# Substitutions in an antibody Fv against an OsmC family peroxiredoxin

The target was an OsmC family peroxiredoxin from Demequina.

Target sequence (residues unprefixed): MITSKATTRWQGGLSDGKGLTSLGSGTAEVPVDWRQRSTGEGTSSTPEELLAAAHSACFAMALSNALEQNGTPPLEMRTDARVQFVPGEGITWSMLTVHAHVPGLDPIEFGRIAEDAKDNCPMSKALGAIDVSLESATLQQ

Starting Fv (heavy chain H:, light chain L:, each numbered sequentially): VH: QVQLVQSGAEVKKPGASVKVSCKAFGYTSTNDLIHWVRQAPGQGLEWVGWIDLNSGMTNYAQKFQGRVTMTRDTSISTAYMELSRLRSDDTAVYYCARGHVFDLEREIWGQGTMVTVSS VL: DIQMTQSPSSVSASVGDRVTIACRASESIRKYLNWYQQRPGKAPQLLIYAASKLRSGVPSRFSGSGSGTDFTLTINSLQPEDFATYYCQQYYTSNLTFGGGTKLEIK

Backbone model:
């Protein structure tokens, strides 16, 4: 059993306050605030951006493992996640993409393996209340 | 907005070859596959093969291996299927279809090309 | 290659009926199944992908279900424009295969 920790220190009210979110590993600290979350303006992060980071990382790990189990390990891959926040409604969807260099794999096989990895990724399972999709899965030639 | 237009009908004798073209108009992506599917008169659909527009990789149904060649020219947004050593049971409508494995919402089909093989 | 078997090969039904078409794969294809509709003289059109997902613009009277080896296409409240031939197609493997088709005729 593995437990991961993060801490947010917050000052002030919602609209004018600000926070700093620290990863328990000490590898990153990110500022967060409501202005960025509600309007997209500014240079701080958001809960949805942190969720997108987690989802893209989880997907990359799940897909890397699936490709290795298929006998076609990736030389490299880039995953992206986009997470939508609608004030008043919440988090509504997460949309994944991947572009990978996988010698010996055709696009039909890659697409199937990537779709399965999206479904089996632990973060996708945790996000069962929202729409999780794979928008694009492409191979570098 | 995207449309696939195939070359016109062909009449061939047994033993000849035919090359059918499939040209895309409008917005296109090189990340798509072009599938070739044929349908003999009164019969079902039969997958012939696909070509990956990005890499040029092809995969052919076993039945056509050795007789079919699929190519593409991305500079003019055109894919080709050539079938050689024609026989009468190759008489069919040949369709091209364009789509990505995951983005099946955007799959589109050409109008079909009738190829008639008769002596 | 994975063989796809459709049944029945044809069915005759009336406007308003519920019609179910079966498709069976020779081995598991999980959810990687398409359903196509082909009207006479026209190219096939994708109706359903991933076994159960309706393509945008497809009427809600169409539905797909199943996974593994056994799949069904259901048309609720059949309309005159639904007479056509229906094909399943697997895309689990790189060698794609179609079922033999089911011709739906309106009485």
């Amino acid at each position: 059993m593995i437990t991961s920790k993060a801490t947010t220190r917050w000052q002030g009210g919602l609209s004018d306050g600000k926070g700093l979110t620290s990863l328990g590993s000490g590898t990153a600290e990110v500022p967060v605030d409501w202005r960025q979350r509600s309007t997209g303006e500014g240079t701080s992060s958001t809960p949805e951006e942190l969720l997108a980071a987690a989802h893209s990382a989880c997907f990359a790990m799940a897909l890397s493992n699936a490709l290795e189990q298929n006998g076609t390990p990736p030389l490299e891959m880039r995953t992206d996640a986009r997470v939508q926040f609608v004030p008043g409604e919440g988090i509504t969807w997460s949309m994944l993409t991947v572009h990978a260099h996988v010698p010996g794999l055709d696009p039909i096989e890659f697409g199937r393996i990537a779709e399965d990895a999206k479904d089996n990724c632990p973060m996708s399972k945790a996000l069962g209340a929202i729409d999780v999709s794979l928008e694009s899965a492409t191979l570098q030639q | 907005q995207v449309q696939l237009v195939q070359s016109g009908a062909e009449v061939k004798k047994p033993g000849a070859s035919v090359k059918v073209s499939c040209k895309a108009f409008g917005y296109t992506s090189t990340n798509d596959l072009i599938h070739w599917v044929r349908q003999a008169p009164g019969q079902g659909l039969e997958w012939v093969g696909w070509i990956d527009l990005n890499s040029g990789m092809t995969n052919y149904a076993q039945k056509f291996q050795g007789r079919v060649t699929m190519t593409r020219d991305t500079s003019i947004s055109t894919a080709y299927m050539e079938l050689s050593r024609l026989r009468s049971d190759d008489t069919a409508v040949y369709y091209c279809a364009r789509g990505h494995v995951f983005d099946l919402e955007r799959e589109i089909w050409g109008q079909g090309t009738m190829v008639t093989v008769s002596s | 290659d994975i063989q796809m078997t459709q049944s029945p090969s044809s069915v005759s039904a009336s406007v308003g009926d519920r019609v179910t078409i079966a498709c069976r794969a020779s081995e598991s294809i999980r959810k990687y199944l398409n359903w196509y509709q082909q009207r006479p003289g026209k190219a096939p059109q994708l109706l359903i992908y991933a076994a159960s997902k309706l393509r945008s613009g497809v009427p809600s009277r169409f539905s797909g279900s199943g996974s593994g080896t056994d799949f069904t296409l259901t048309i609720n409240s059949l309309q005159p424009e639904d007479f056509a031939t229906y094909y399943c197609q697997q895309y689990y493997t790189s060698n794609l295969t179609f079922g033999g088709g089911t011709k739906l005729e309106i009485k």

Every structure and effect on binding below is a computed estimate, presumably reasonable but never measured.

## Step 1: H:N54S

In the starting Fv, the first parent, H:N54 of CDR-H2 hydrogen-bonded to the backbone of L139. Under H:N54S, the predicted interaction was essentially unaffected, and the parent was kept. Serine made no lasting contact, suggesting that this hydrogen bond contributed little.

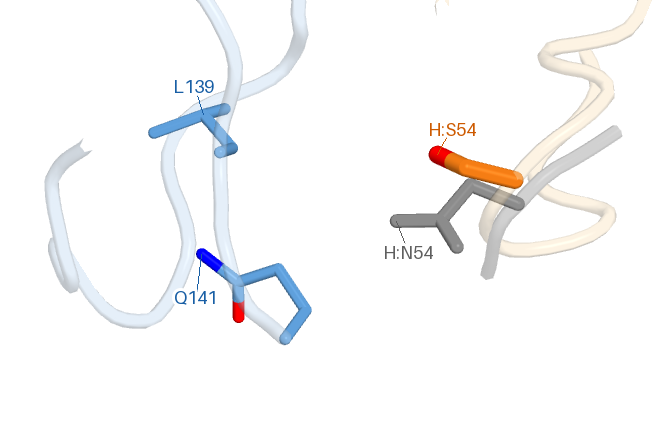
H:N54S near L139 and Q141, with the old side chain gray, the new one orange and target residues blue. Here and below, any dashes link polar atoms that lie close in one sampled model; the text follows the consensus of the predictions, so the two can differ.

## Step 2: L:Y32N

L:Y32 of CDR-L1 lay against helix residues R112, E115 and D116, hydrogen-bonding to D116 and the R112 backbone. Logged against the parent, L:Y32N was predicted to be far worse. The variant could not be placed reliably on the target. Asparagine was probably too small to cover the helix as the ring had.

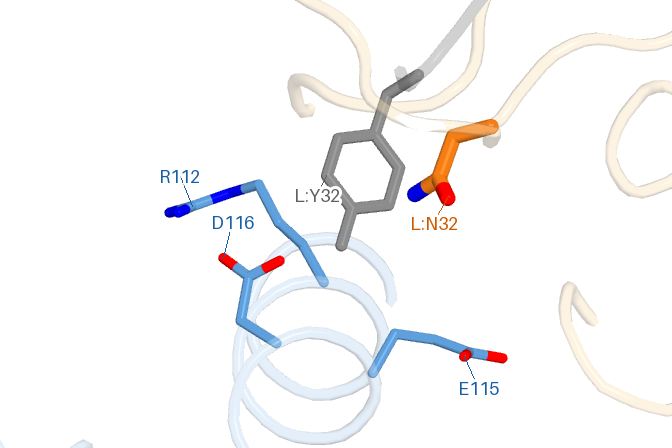
L:Y32N with R112, E115 and D116.

## Step 3: H:W50N

H:W50 of CDR-H2 covered D106, P107 and I108, where a loop entered the helix. Given H:W50N, the variant was expected to fall far short of the parent. No dependable binding geometry emerged, plausibly because a small amide could not bury proline and isoleucine as the broad indole did.

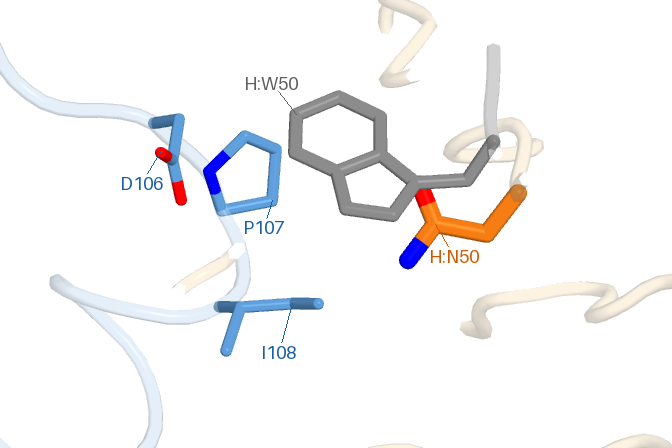
H:W50N with D106, P107 and I108.

## Step 4: L:Y32F

This substitution removed the hydroxyl from the ring lying on R112, E115 and D116. Under L:Y32F, the modelled interaction was disfavoured. Phenylalanine still met R112 and E115 but lost the D116 contact and tyrosine's hydrogen bonds, a likely source of the penalty. The bond from H:N54 to L139 also disappeared.

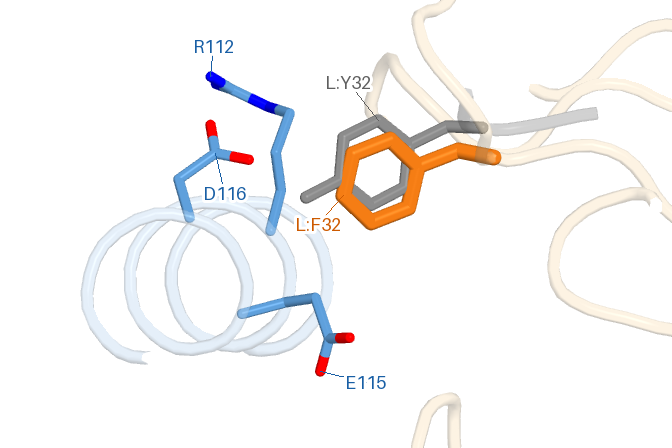
L:Y32F beside R112, E115 and D116.

## Step 5: L:Y92D, L:S94R and L:L96Y

In CDR-L3, L:Y92 rested on R112 and bonded to it through its own backbone, L:S94 bonded to D106 and touched I108, and L:L96 grazed I108. Against the parent, the three substitutions were computed as far worse. With no trustworthy complex, the cause remained open: losing the ring beside R112 and crowding I108 were both possibilities.

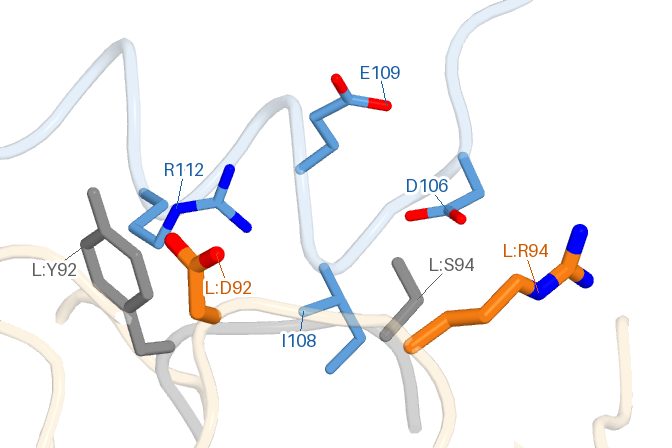
L:S94R and L:Y92D with D106, I108, E109 and R112.

## Step 6: L:Y91S

L:Y91 of CDR-L3 only brushed I108. Given L:Y91S, binding was expected to fall short of the parent's. Serine brushed I108 too, but H:H100 lost its hydrogen bond to the A137 backbone. The tyrosine may therefore have acted indirectly, by supporting CDR-H3.

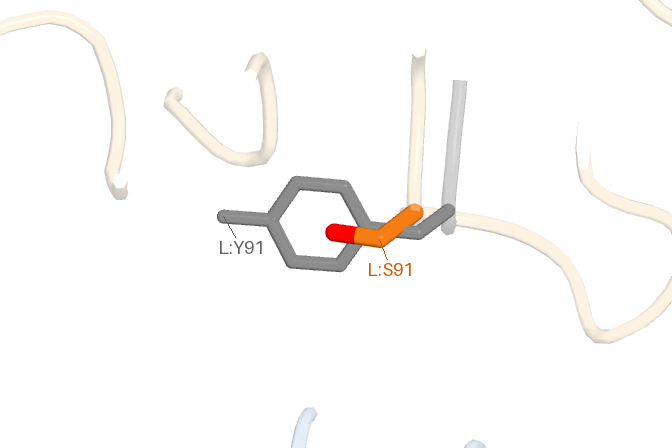
L:Y91S, with no target residue near enough to draw.

## Step 7: H:E105R, H:E107Q and L:T93S

H:E105 and H:E107 of CDR-H3 had no persistent target contact, and L:T93 of CDR-L3 skimmed I108. Under these substitutions, predicted binding was about unchanged, and the parent stayed. H:R105 just reached M95 and E135, H:Q107 remained clear, and L:S93 still skimmed I108. These positions seemed too peripheral for the changes in charge to matter much.

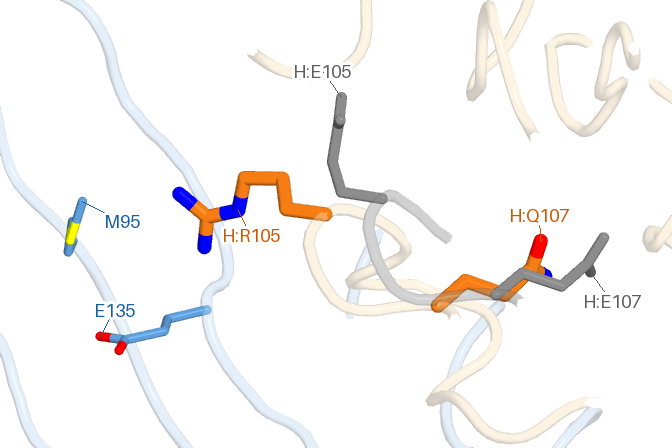
H:E105R and H:E107Q with M95 and E135.

## Step 8: H:N54D

Here a carboxylate replaced the amide that bonded to the L139 backbone. Compared with the parent, H:N54D was predicted to be worse. Aspartate merely grazed Q141, and H:H100 lost its A137 bond, although H:F102 gained contact with S136. Since serine had been tolerated, the added negative charge was a likelier cause than the missing L139 bond.

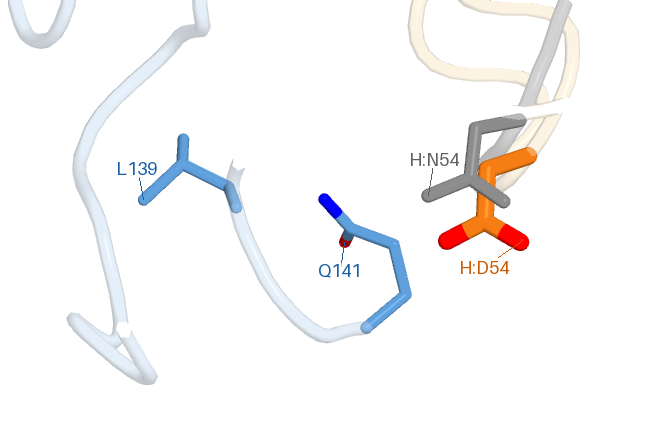
H:N54D near L139 and Q141.

## Step 9: H:N31L, H:W50H and L:Y32K

H:N31 of CDR-H1 touched T138, H:W50 covered D106 through I108, and L:Y32 engaged R112, E115 and D116. Given all three substitutions, the variant was expected to trail the parent by a wide margin. Its placement was unreliable. Replacing H:W50 and L:Y32 probably mattered, as in steps 2 and 3, but the individual effects could not be separated.

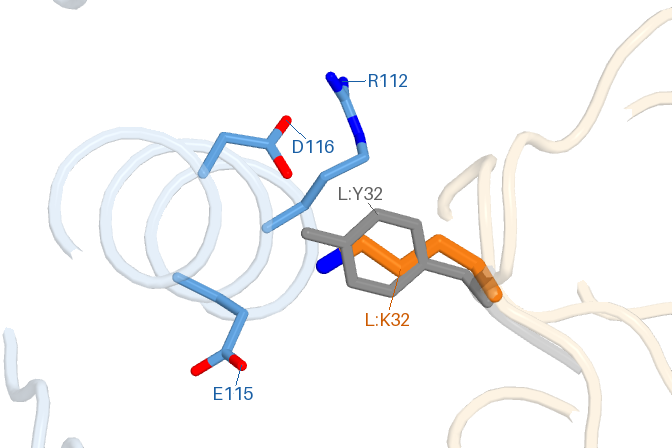
L:Y32K with R112, E115 and D116, the variant overlaid on the parent's pose.

## Step 10: H:N31D

H:N31 sat against strand residue T138. Under H:N31D, the modelled interaction was largely unaffected, so the starting Fv remained the parent. Aspartate kept the T138 contact. H:V101 gained P107 and H:F102 gained E135 and S136, while H:F102 left E115 and H:H100 lost its A137 bond. These shifts may have cancelled out.

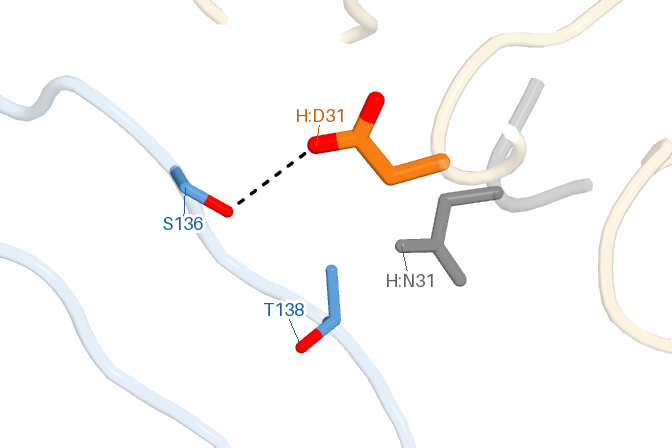
H:N31D with S136 and T138.

## Step 11: H:N54Q, H:F102L and L:Y92D

H:N54 bonded to L139 and L:Y92 engaged R112, while H:F102 of CDR-H3 spanned the helix (G111, E115) and strand (L134, A137). Logged against the parent, the combination was predicted to be far worse. No credible arrangement was obtained. L:Y92D, shared with step 5, was a suspect, but it was never tested alone.

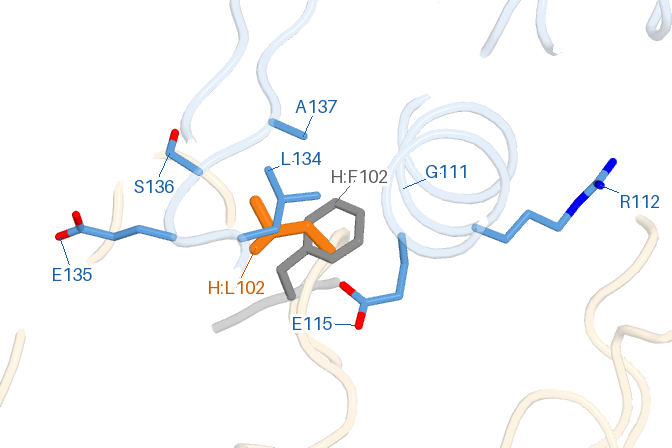
H:F102L among G111, R112, E115 and L134 through A137.

## Step 12: H:M57Q, H:F102V and L:Y32F

H:M57 of CDR-H2 touched D106, H:F102 bridged helix and strand, and L:Y32 lay on R112, E115 and D116. Given these substitutions, the variant was expected to surpass the parent, and it became the new parent.

H:Q57 kept D106, perhaps offering it a more suitable polar neighbour. H:V102 met G111, L134, S136 and A137, and L:F32 covered R112, E115 and D116 without hydrogen bonds. H:H100 gained S136 and H:V101 gained P107, so the compact valine may have let CDR-H3 settle closer. Because L:Y32F alone had been unfavourable, the gain presumably came from the heavy-chain changes or the combination.

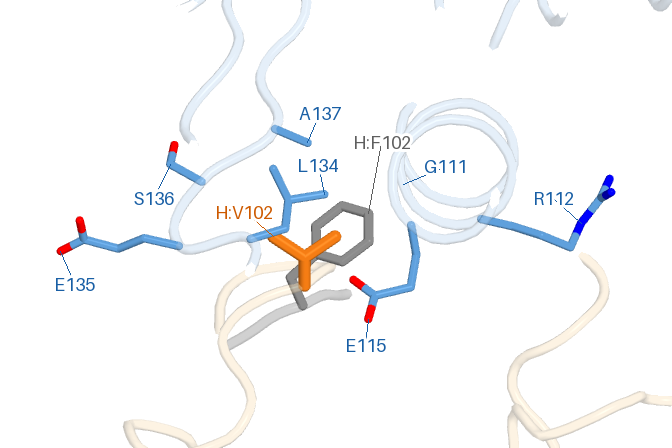
H:F102V among G111, R112, E115 and L134 through A137.

## Step 13: H:D103N

H:D103 of CDR-H3 made only glancing contact with E135. Under H:D103N, the predicted interaction was favoured, and the substitution was carried forward. Asparagine nestled against E135 and hydrogen-bonded to its backbone. The neutral amide probably relieved repulsion between the acids while supplying a hydrogen-bond donor.

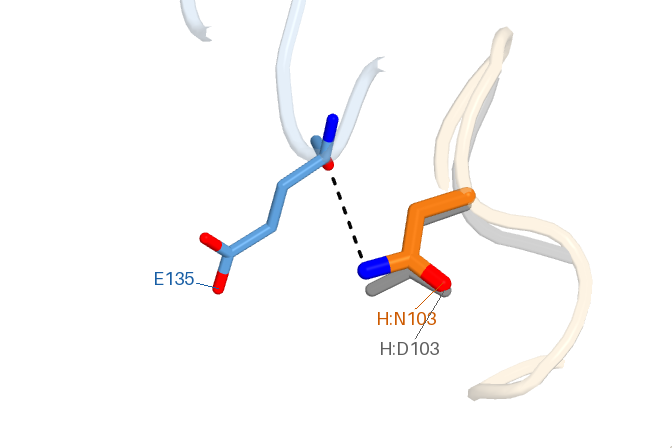
H:D103N beside E135.

## Step 14: L:R30G

L:R30 of CDR-L1 formed a salt bridge with D116. Against the parent, L:R30G was computed as better, and the variant took its place. Glycine had no stable target contact, so the contacts did not explain the gain. Arginine had been near the like-charged R112 in the starting Fv, but that was not seen in the immediate parent, leaving relief of repulsion speculative.

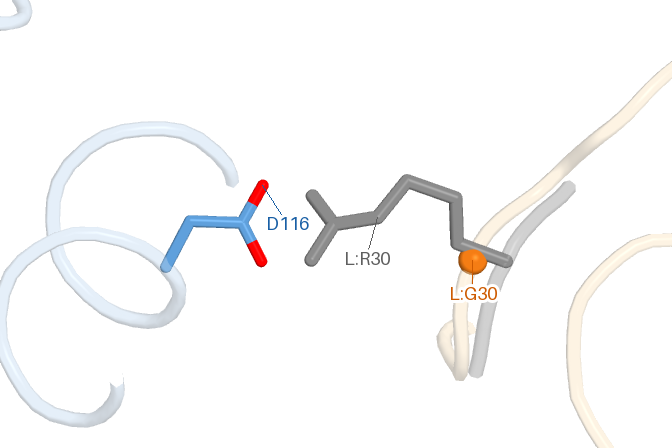
L:R30G near D116.

## Step 15: H:N103P

H:N103 lay against E135 and bonded to its backbone. Given H:N103P, the variant was expected to bind less well than the parent, which was retained. Proline scarcely reached E135, and H:H100 lost contact with S136. Like the earlier aspartate, proline lacked a side-chain donor, and its rigid ring may also have shifted the loop.

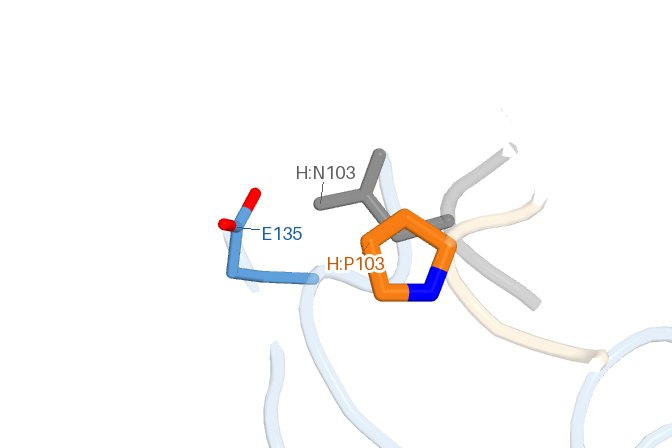
H:N103P beside E135.

## Step 16: H:N54Y, L:F32M and L:Y91I

H:N54 bonded to L139, L:F32 covered R112, E115 and D116, and L:Y91 brushed I108. Under these substitutions, the modelled interaction was strongly disfavoured. H:Y54 met Q140, L:I91 still brushed I108, and H:V102 gained E115. However, L:M32 kept only R112, and L:K31 lost its packing and salt bridge with E115, along with its proximity to K118. A looser light-chain hold on the helix seemed likely, though no single substitution could be blamed.

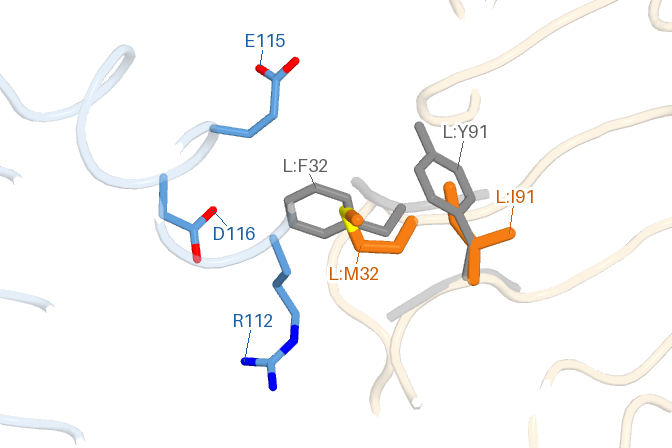
L:F32M and L:Y91I with R112, E115 and D116.

## The final design

The best design came from step 14, carried H:M57Q, H:F102V, H:D103N, L:R30G and L:Y32F, and was predicted to bind far better than the start, with a confidently modelled interface.

Final Fv: VH: QVQLVQSGAEVKKPGASVKVSCKAFGYTSTNDLIHWVRQAPGQGLEWVGWIDLNSGQTNYAQKFQGRVTMTRDTSISTAYMELSRLRSDDTAVYYCARGHVVNLEREIWGQGTMVTVSS VL: DIQMTQSPSSVSASVGDRVTIACRASESIGKFLNWYQQRPGKAPQLLIYAASKLRSGVPSRFSGSGSGTDFTLTINSLQPEDFATYYCQQYYTSNLTFGGGTKLEIK

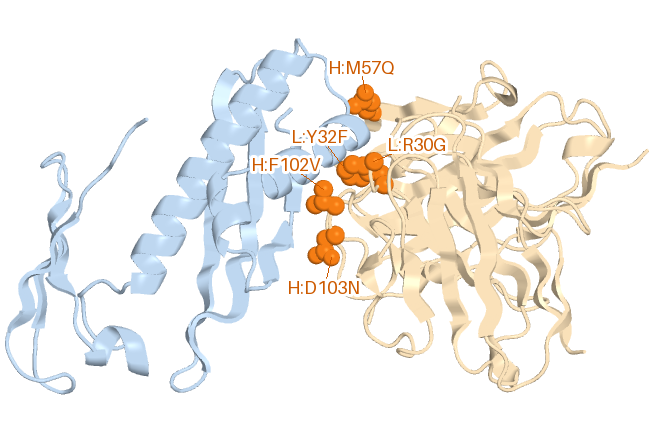
The final complex, with the target pale blue, the binder pale orange and side chains differing from the start as orange spheres.

## What the target wants from a binder

Along the helix, the predictions favoured aromatic cover: tryptophan at H:50 over P107 and I108, and a ring at L:32 across R112, E115 and D116. The best design also kept L:K31 paired with E115 and D119, L:Y92 against R112, and L:S94 bonded to D106. On the strand side, the predictions favoured a neutral amide at H:103 for the E135 backbone, with H:H100 bonded to A137 and, tested only in combination, a compact valine at H:102. Glycine was preferred to arginine at L:30, despite the lost salt bridge.

The predictions argued against small polar replacements for the rings at H:50, L:32 and L:91, against aspartate at H:54 or H:103, and against proline at H:103.